User: The target is a DUF3284 domain-containing protein from Breznakia, possibly a single domain of it, and the binder is a nanobody.

Target: MEVSRIIRGSEEKCFSILMASLLEDIEAAEGKKVKLEDIGKGYNYTKQLQNKLGKAGTIRVTIVEIDSPSVYKASFESAQGVNTLSYILEKVDDTHFKLTYNEEFLSDKKSNNLNYGLMSKLYKRSNKKKANLVLNQIETLVQE

Starting nanobody: EVQLVESGGGLVQAGGSLRLSCVASGIHKLDGRWAWYRQPPGNERDWVATIDDYFMLKADSVKGRFTVSRDNAKNTLYLQMNSLEPEDTATYYCWDNFNAIWGQGTLVTVSS

The predicted pose of the binder on its target:
Amino acid sequence: MEVSRIIRGSEEKCFSILMASLLEDIEAAEGKKVKLEDIGKGYNYTKQLQNKLGKAGTIRVTIVEIDSPSVYKASFESAQGVNTLSYILEKVDDTHFKLTYNEEFLSDKKSNNLNYGLMSKLYKRSNKKKANLVLNQIETLVQE
Amino acid sequence: EVQLVESGGGLVQAGGSLRLSCVASGIHKLDGRWAWYRQPPGNERDWVATIDDYFMLKADSVKGRFTVSRDNAKNTLYLQMNSLEPEDTATYYCWDNFNAIWGQGTLVTVSS
């Protein structure tokens, strides 16, 4: 699933908003303060999440890529497979940038990929609507 | 049917703290995306914070003072509010994005 938007504002500020969200997630999961400078590619932590069927499970989060101010990618590994999120920020002109959000799921088990695909299809309208709601909130924060 | 019930509101002096809870009940599962909104007296409902499986975002007005968390085993969303100011006076609502439903609200009054 992929959505994108051209946003009036600075891609650097957008990236700082994503990094603030990441820091808070890490601190909640690890129970201690961390510095952004200590977080880079390969950094990982564990947390409890509901899976797509609403059941709690342990998730390993790994930072796949951080390339300020243009790329943030992370993977969320569970027993069912791996969700990968990416935020790509591309400067358009002096006042605008394009934010592209992508989410993918992959498993070595074909049944898990089929089940994820069916659940995504079942909630197809809701998934894009939910992503766009979050992009609205990011856009608001960028423009403050 | 899913219902959201906020609690933990009350009267507090400026500089104080409150912890709000929102408990989801019913047989429907959640997708893990929740939000807090607030409606100051005589004003529109304003976004406060959002949390889901992948990120959390907070309005600039509450950054550094409010913390959002959840307990998936209890289907509960929390809002820890510290360093409260009179302008934080509002009815606080939780929002379940999956079911598109609001809670009943809990009143927070911050006195000077």

Where do they meet?

Reply: The site is largely helical, with target residues V134, I138 and L141 offering hydrophobic surface among polar S21, E24, K130 and Q137. Target strands add F76 and L85. Numbering is sequential along each chain and follows no antibody scheme. All structures and outcomes here are computed, not measured.

User: Round 1 changes the binder's T to I at position 50. Which way would binding move?

Reply: Sharply downward, most likely. T50, in CDR2, hydrogen-bonds to target Q137 and rests against it. Isoleucine is also branched but is larger and lacks the hydroxyl, which may explain why the variant finds no reliable pose. The starting nanobody remains the working design.

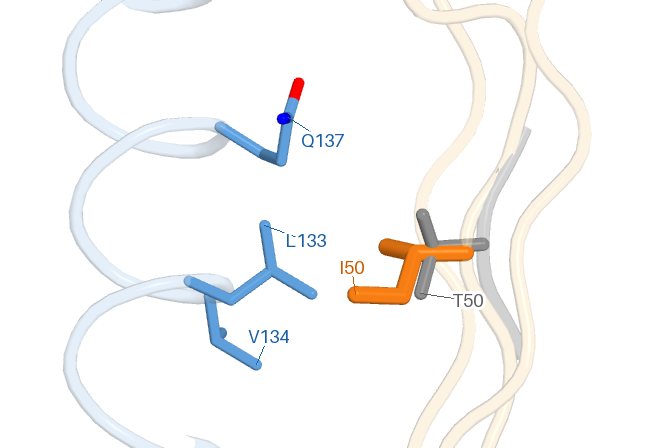
T to I at position 50, with the old side chain gray, the new one orange, and target L133, V134 and Q137 blue. Only one of the repeated predictions is pictured each time, with dashes for its possible hydrogen bonds; a bond that most other predictions lack is treated as absent in the text.

User: With F to Y at position 55, would the binder lose grip?

Reply: Yes, its predicted grip loosens greatly. F55, in CDR2, touches target V134, while the tyrosine variant cannot be placed with confidence. The only addition is a hydroxyl, so this spot probably lacks room for it or a polar partner.

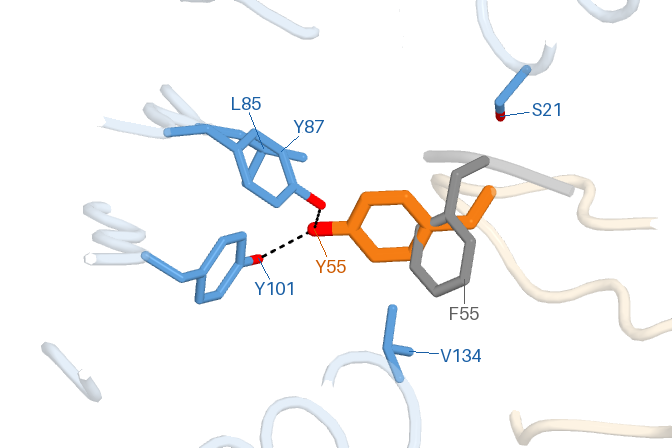
F to Y at position 55, with target S21, L85, Y87, Y101 and V134.

User: What would you expect from K to L at position 29 plus L to T at position 57?

Reply: Expect much stronger binding; this becomes the working design. Position 57 trades hydrophobic contact with target I138 and L141 for a hydrogen bond to Q137. Position 29 has no steady contact before or after. The pose shifts: binder H28 and L30 reach target K52, and L30 also meets N51, while binder R33 releases target K130 and binder D53 releases target K47. Neither mutation can be credited alone.

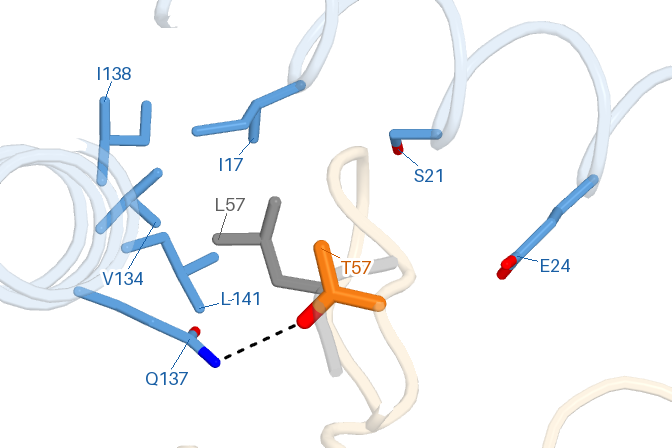
L to T at position 57, with target Q137, I138 and L141.

User: Rank T to Y at position 57 against the working design.

Reply: The working design is predicted to bind more strongly, so T57 stays. Tyrosine gives up the bond to target Q137 and lies against I17 and S21. Binder Y54 gains contacts with target N83 and E103, but binder F55 loses target I17, L18 and V134, suggesting that the new ring displaces it.

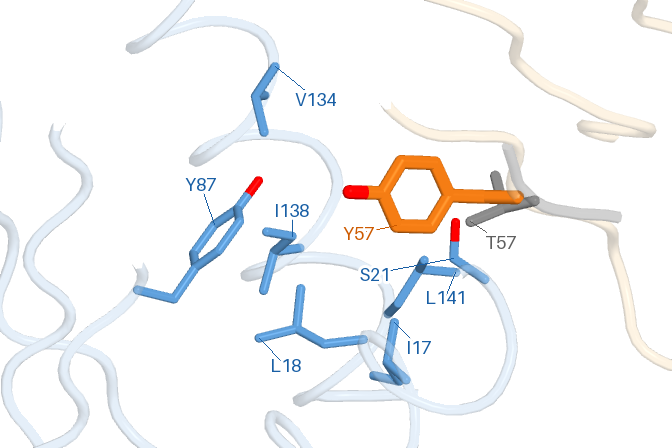
T to Y at position 57, with target I17, L18, S21 and V134.

User: Would H to W at position 28 make the complex more or less stable?

Reply: About equally stable in the prediction, so H28 stays. Both rings lean on target K52, and tryptophan also reaches L53. That extra contact apparently adds little.

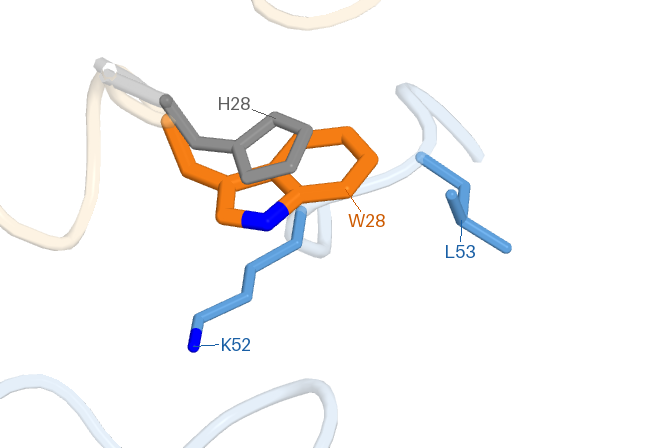
H to W at position 28, with target K52 and L53.

User: Round 6 pairs L to R at position 30 with F to Q at position 55. Where would binding go?

Reply: Far downward, most likely, and the pair is dropped. L30 sits against target N51 and K52, while F55 now nestles among target I17, L18, S21, V134 and I138. No dependable pose emerges for the variant. Arginine near lysines and glutamine in a hydrophobic patch could each be responsible.

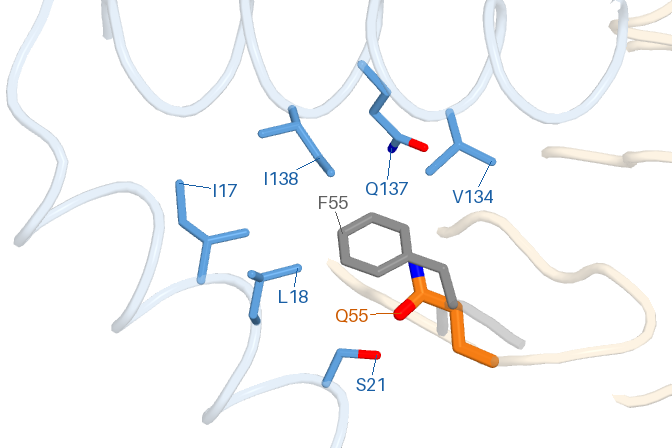
F to Q at position 55, overlaid on the earlier pose, with target I17, L18, V134 and I138.

User: Would D to E at position 31 with R to L at position 33 loosen the grip?

Reply: No, the modelled grip stays about the same, and neither is kept. E31 touches target K52 without the salt bridge D31 makes. L33 retains contact with target L133 and V134 but loses arginine's hydrogen bond to Q137. Gains elsewhere, such as binder T57 against target L141, may offset the losses.

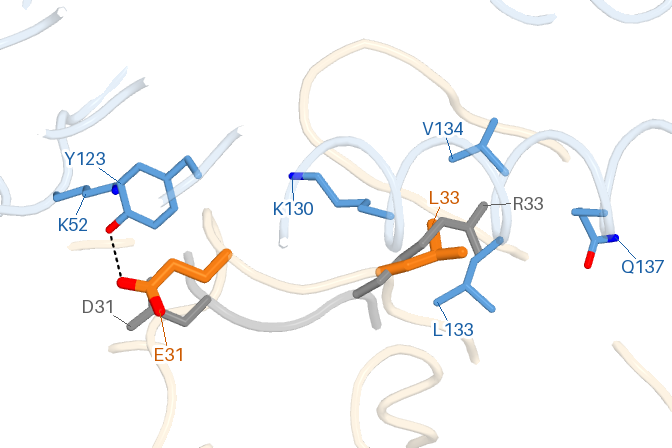
D to E at position 31 and R to L at position 33, with target K52, L133, V134 and Q137.

User: What should I expect from K to Y at position 58?

Reply: Expect much weaker binding, so K58 stays. The lysine only grazes target E24, yet the variant has no trustworthy pose. Losing a positive charge near that glutamate may matter, but so light a contact does not explain the size of the drop.

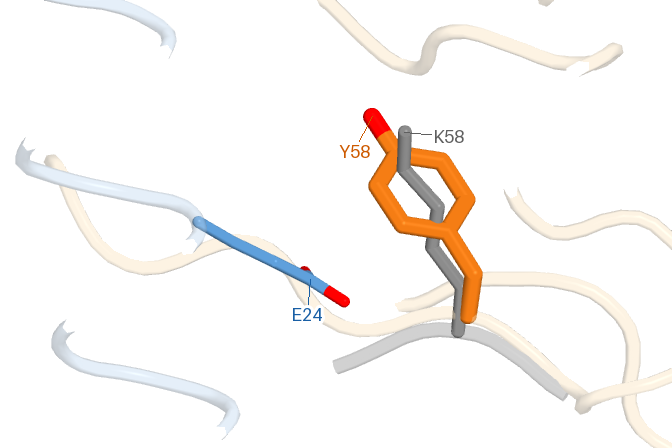
K to Y at position 58, overlaid on the earlier pose, with target E24.

User: Round 9 applies F to Y at position 55 to the current working design. Which binds more strongly?

Reply: The working design, by a wide predicted margin. As in round 2, the tyrosine variant has no convincing placement. The mostly nonpolar surroundings of F55, including target L18, V134 and I138, seem a poor place to bury a hydroxyl.

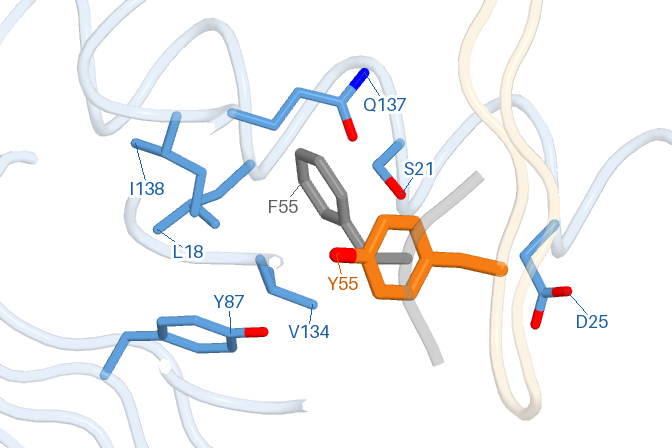
F to Y at position 55, overlaid on the earlier pose, with target L18, S21, V134 and I138.

User: How would stability respond to F to W at position 55 plus F to Q at position 98?

Reply: The complex is predicted to be far less stable, so both phenylalanines stay. F98, in CDR3, lies along target K129, K130 and L133, and its backbone hydrogen-bonds to K129. The variant's pose is uncertain. Tryptophan may overfill the space around position 55, and glutamine offers less nonpolar surface, but their effects cannot be separated.

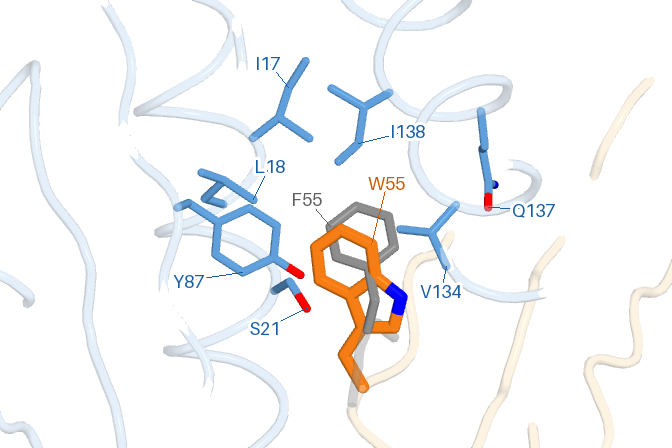
F to W at position 55, overlaid on the earlier pose, with target I17, L18, V134 and I138.

User: If the working design acquires only F to D at position 98, which way does binding move?

Reply: Steeply downward, by prediction, and it is not kept. The F98 ring probably covers target L133 and the hydrocarbon stems of K129 and K130. Short, charged aspartate cannot do that and yields no reliable pose, despite the positive charges nearby.

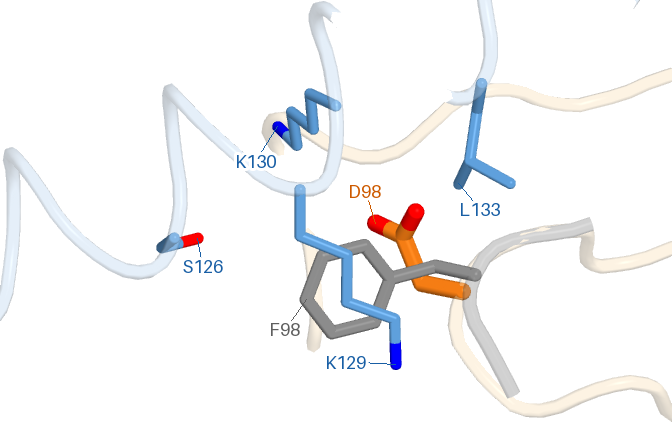
F to D at position 98, overlaid on the earlier pose, with target K129, K130 and L133.

User: Would N to F at position 97 cost any grip?

Reply: Yes, a great deal in the model, so N97 stays. It touches target L133, which might seem to invite a hydrophobic partner, yet the variant cannot be docked convincingly. The ring may be too bulky or may reshape CDR3.

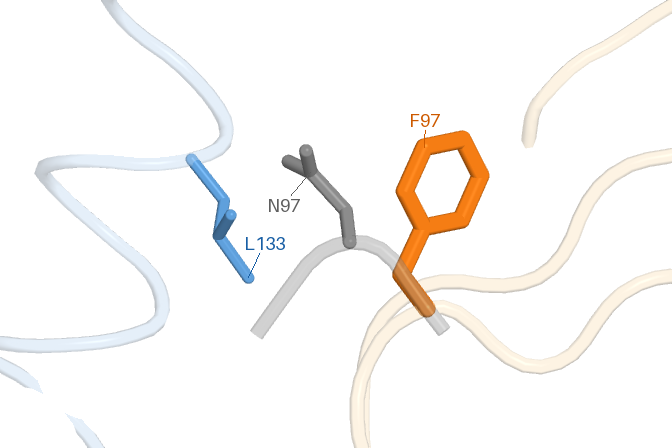
N to F at position 97, with target L133.

User: What would you expect from D to L at position 52 with F to E at position 98?

Reply: Expect far weaker binding; both are discarded. D52 only brushes target V134, whereas F98 covers target K129, K130 and L133. No clear pose remains. The result echoes aspartate at position 98, though the leucine could contribute too.

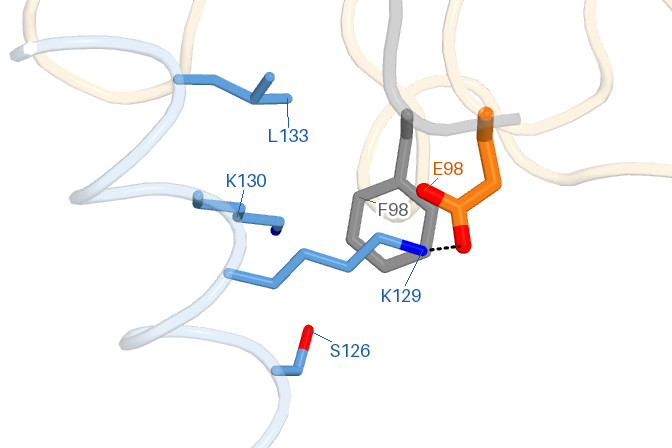
F to E at position 98, with target K129, K130 and L133.

User: Rank Y to V at position 54 plus M to K at position 56 against the working design.

Reply: The working design is predicted to be much stronger. Y54 rests on target F76 and L85 and hydrogen-bonds to N83, while the M56 backbone bonds to target S21. The variant lacks a credible pose. Valine probably cannot reach as far as tyrosine, and lysine adds a charge, so either could be at fault.

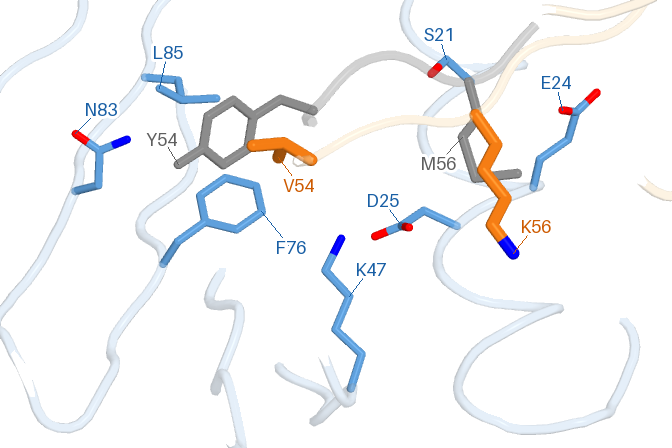
Y to V at position 54 and M to K at position 56, overlaid on the earlier pose, with target S21, F76, N83 and L85.

User: Would R to F at position 33 leave the complex more or less stable?

Reply: More stable, by prediction, and this becomes the working design. F33 keeps contact with target L133 and V134 while giving up the hydrogen bond to Q137. Binder D52 gains a salt bridge to target K130, and binder D53 and F55 reach target K124 and Q137 respectively, though binder N72 loses its bond to target N51. Leucine here, paired with E31, makes no clear difference, so the ring's shape may matter beyond the removal of charge.

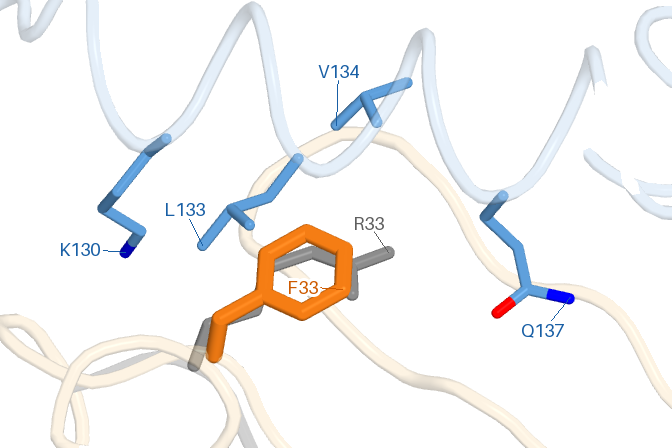
R to F at position 33, with target K130, L133, V134 and Q137.

User: With L to E at position 30 and K to Y at position 58, where does binding head?

Reply: Far downward, most likely, so neither is carried forward. L30 lies against target N51 and K52, and K58 now forms a salt bridge with target E24. The variant has no dependable pose. Tyrosine at position 58 is damaging alone in round 8, so glutamate's share is unknown.

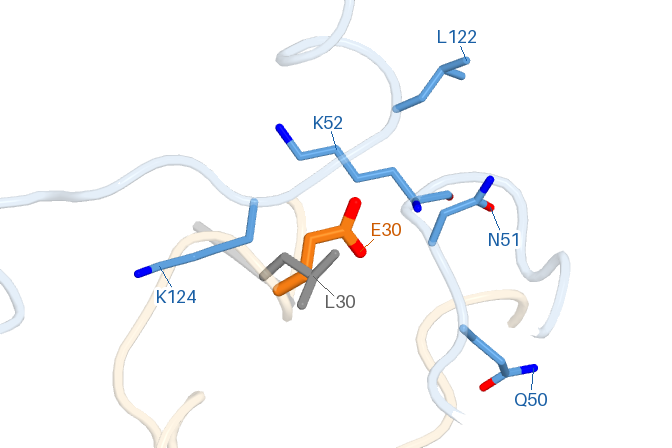
L to E at position 30, overlaid on the earlier pose, with target N51, K52 and K124.

User: Would F to S at position 55 weaken the grip?

Reply: Yes, the predicted grip loosens greatly, and F55 stays. Its ring touches target I17, L18, S21, V134, Q137 and I138. Small, polar serine probably leaves that space unfilled, and the variant cannot be reliably placed.

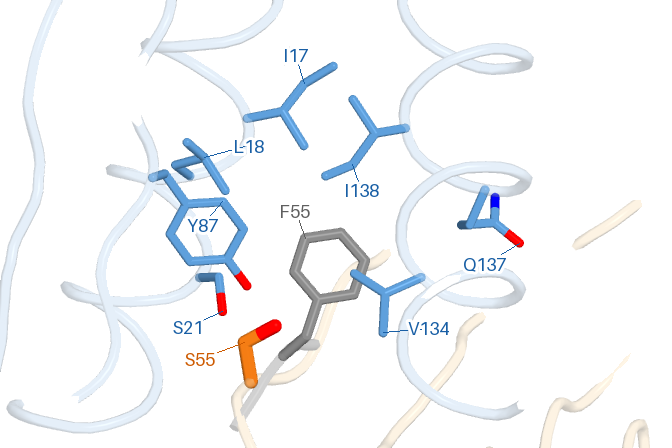
F to S at position 55, overlaid on the earlier pose, with target I17, L18, V134 and I138.

User: Which design comes out best overall?

Reply: The one carrying K to L at position 29, R to F at position 33 and L to T at position 57. It is predicted to bind far better than the start, with a confidently modelled interface.

Final design: EVQLVESGGGLVQAGGSLRLSCVASGIHLLDGFWAWYRQPPGNERDWVATIDDYFMTKADSVKGRFTVSRDNAKNTLYLQMNSLEPEDTATYYCWDNFNAIWGQGTLVTVSS

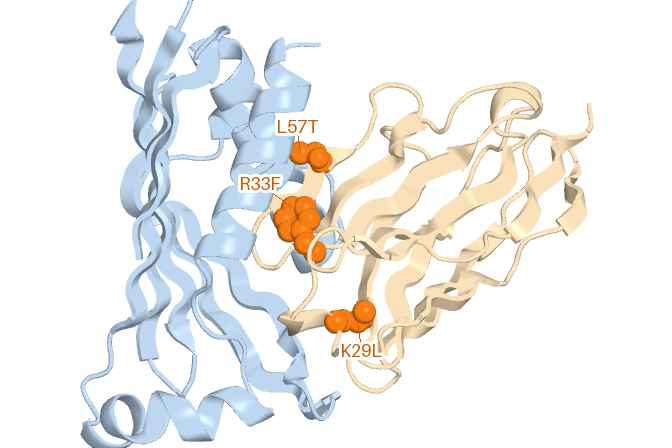
The final complex, with the target pale blue, the binder pale orange and the side chains changed from the start as orange spheres.

User: What does this target want from a binder?

Reply: The predictions favor phenylalanines against its helices: binder F55 among target I17, L18, V134 and I138, binder F33 on target L133 and V134, and binder F98 along target K129, K130 and L133. Binder L30 and Y54 extend the nonpolar contact, though neither is tested alone.

Around them, the models favor small or complementary polar side chains. Binder T50 hydrogen-bonds to target Q137, and compact T57 ends up against target L141. Binder K58 pairs with target E24, and binder D31, D52 and D53 pair with target lysines.

The predictions argue against tyrosine or serine at position 55, an acid at 98, isoleucine at 50, and bulky rings at 57, 58 or 97.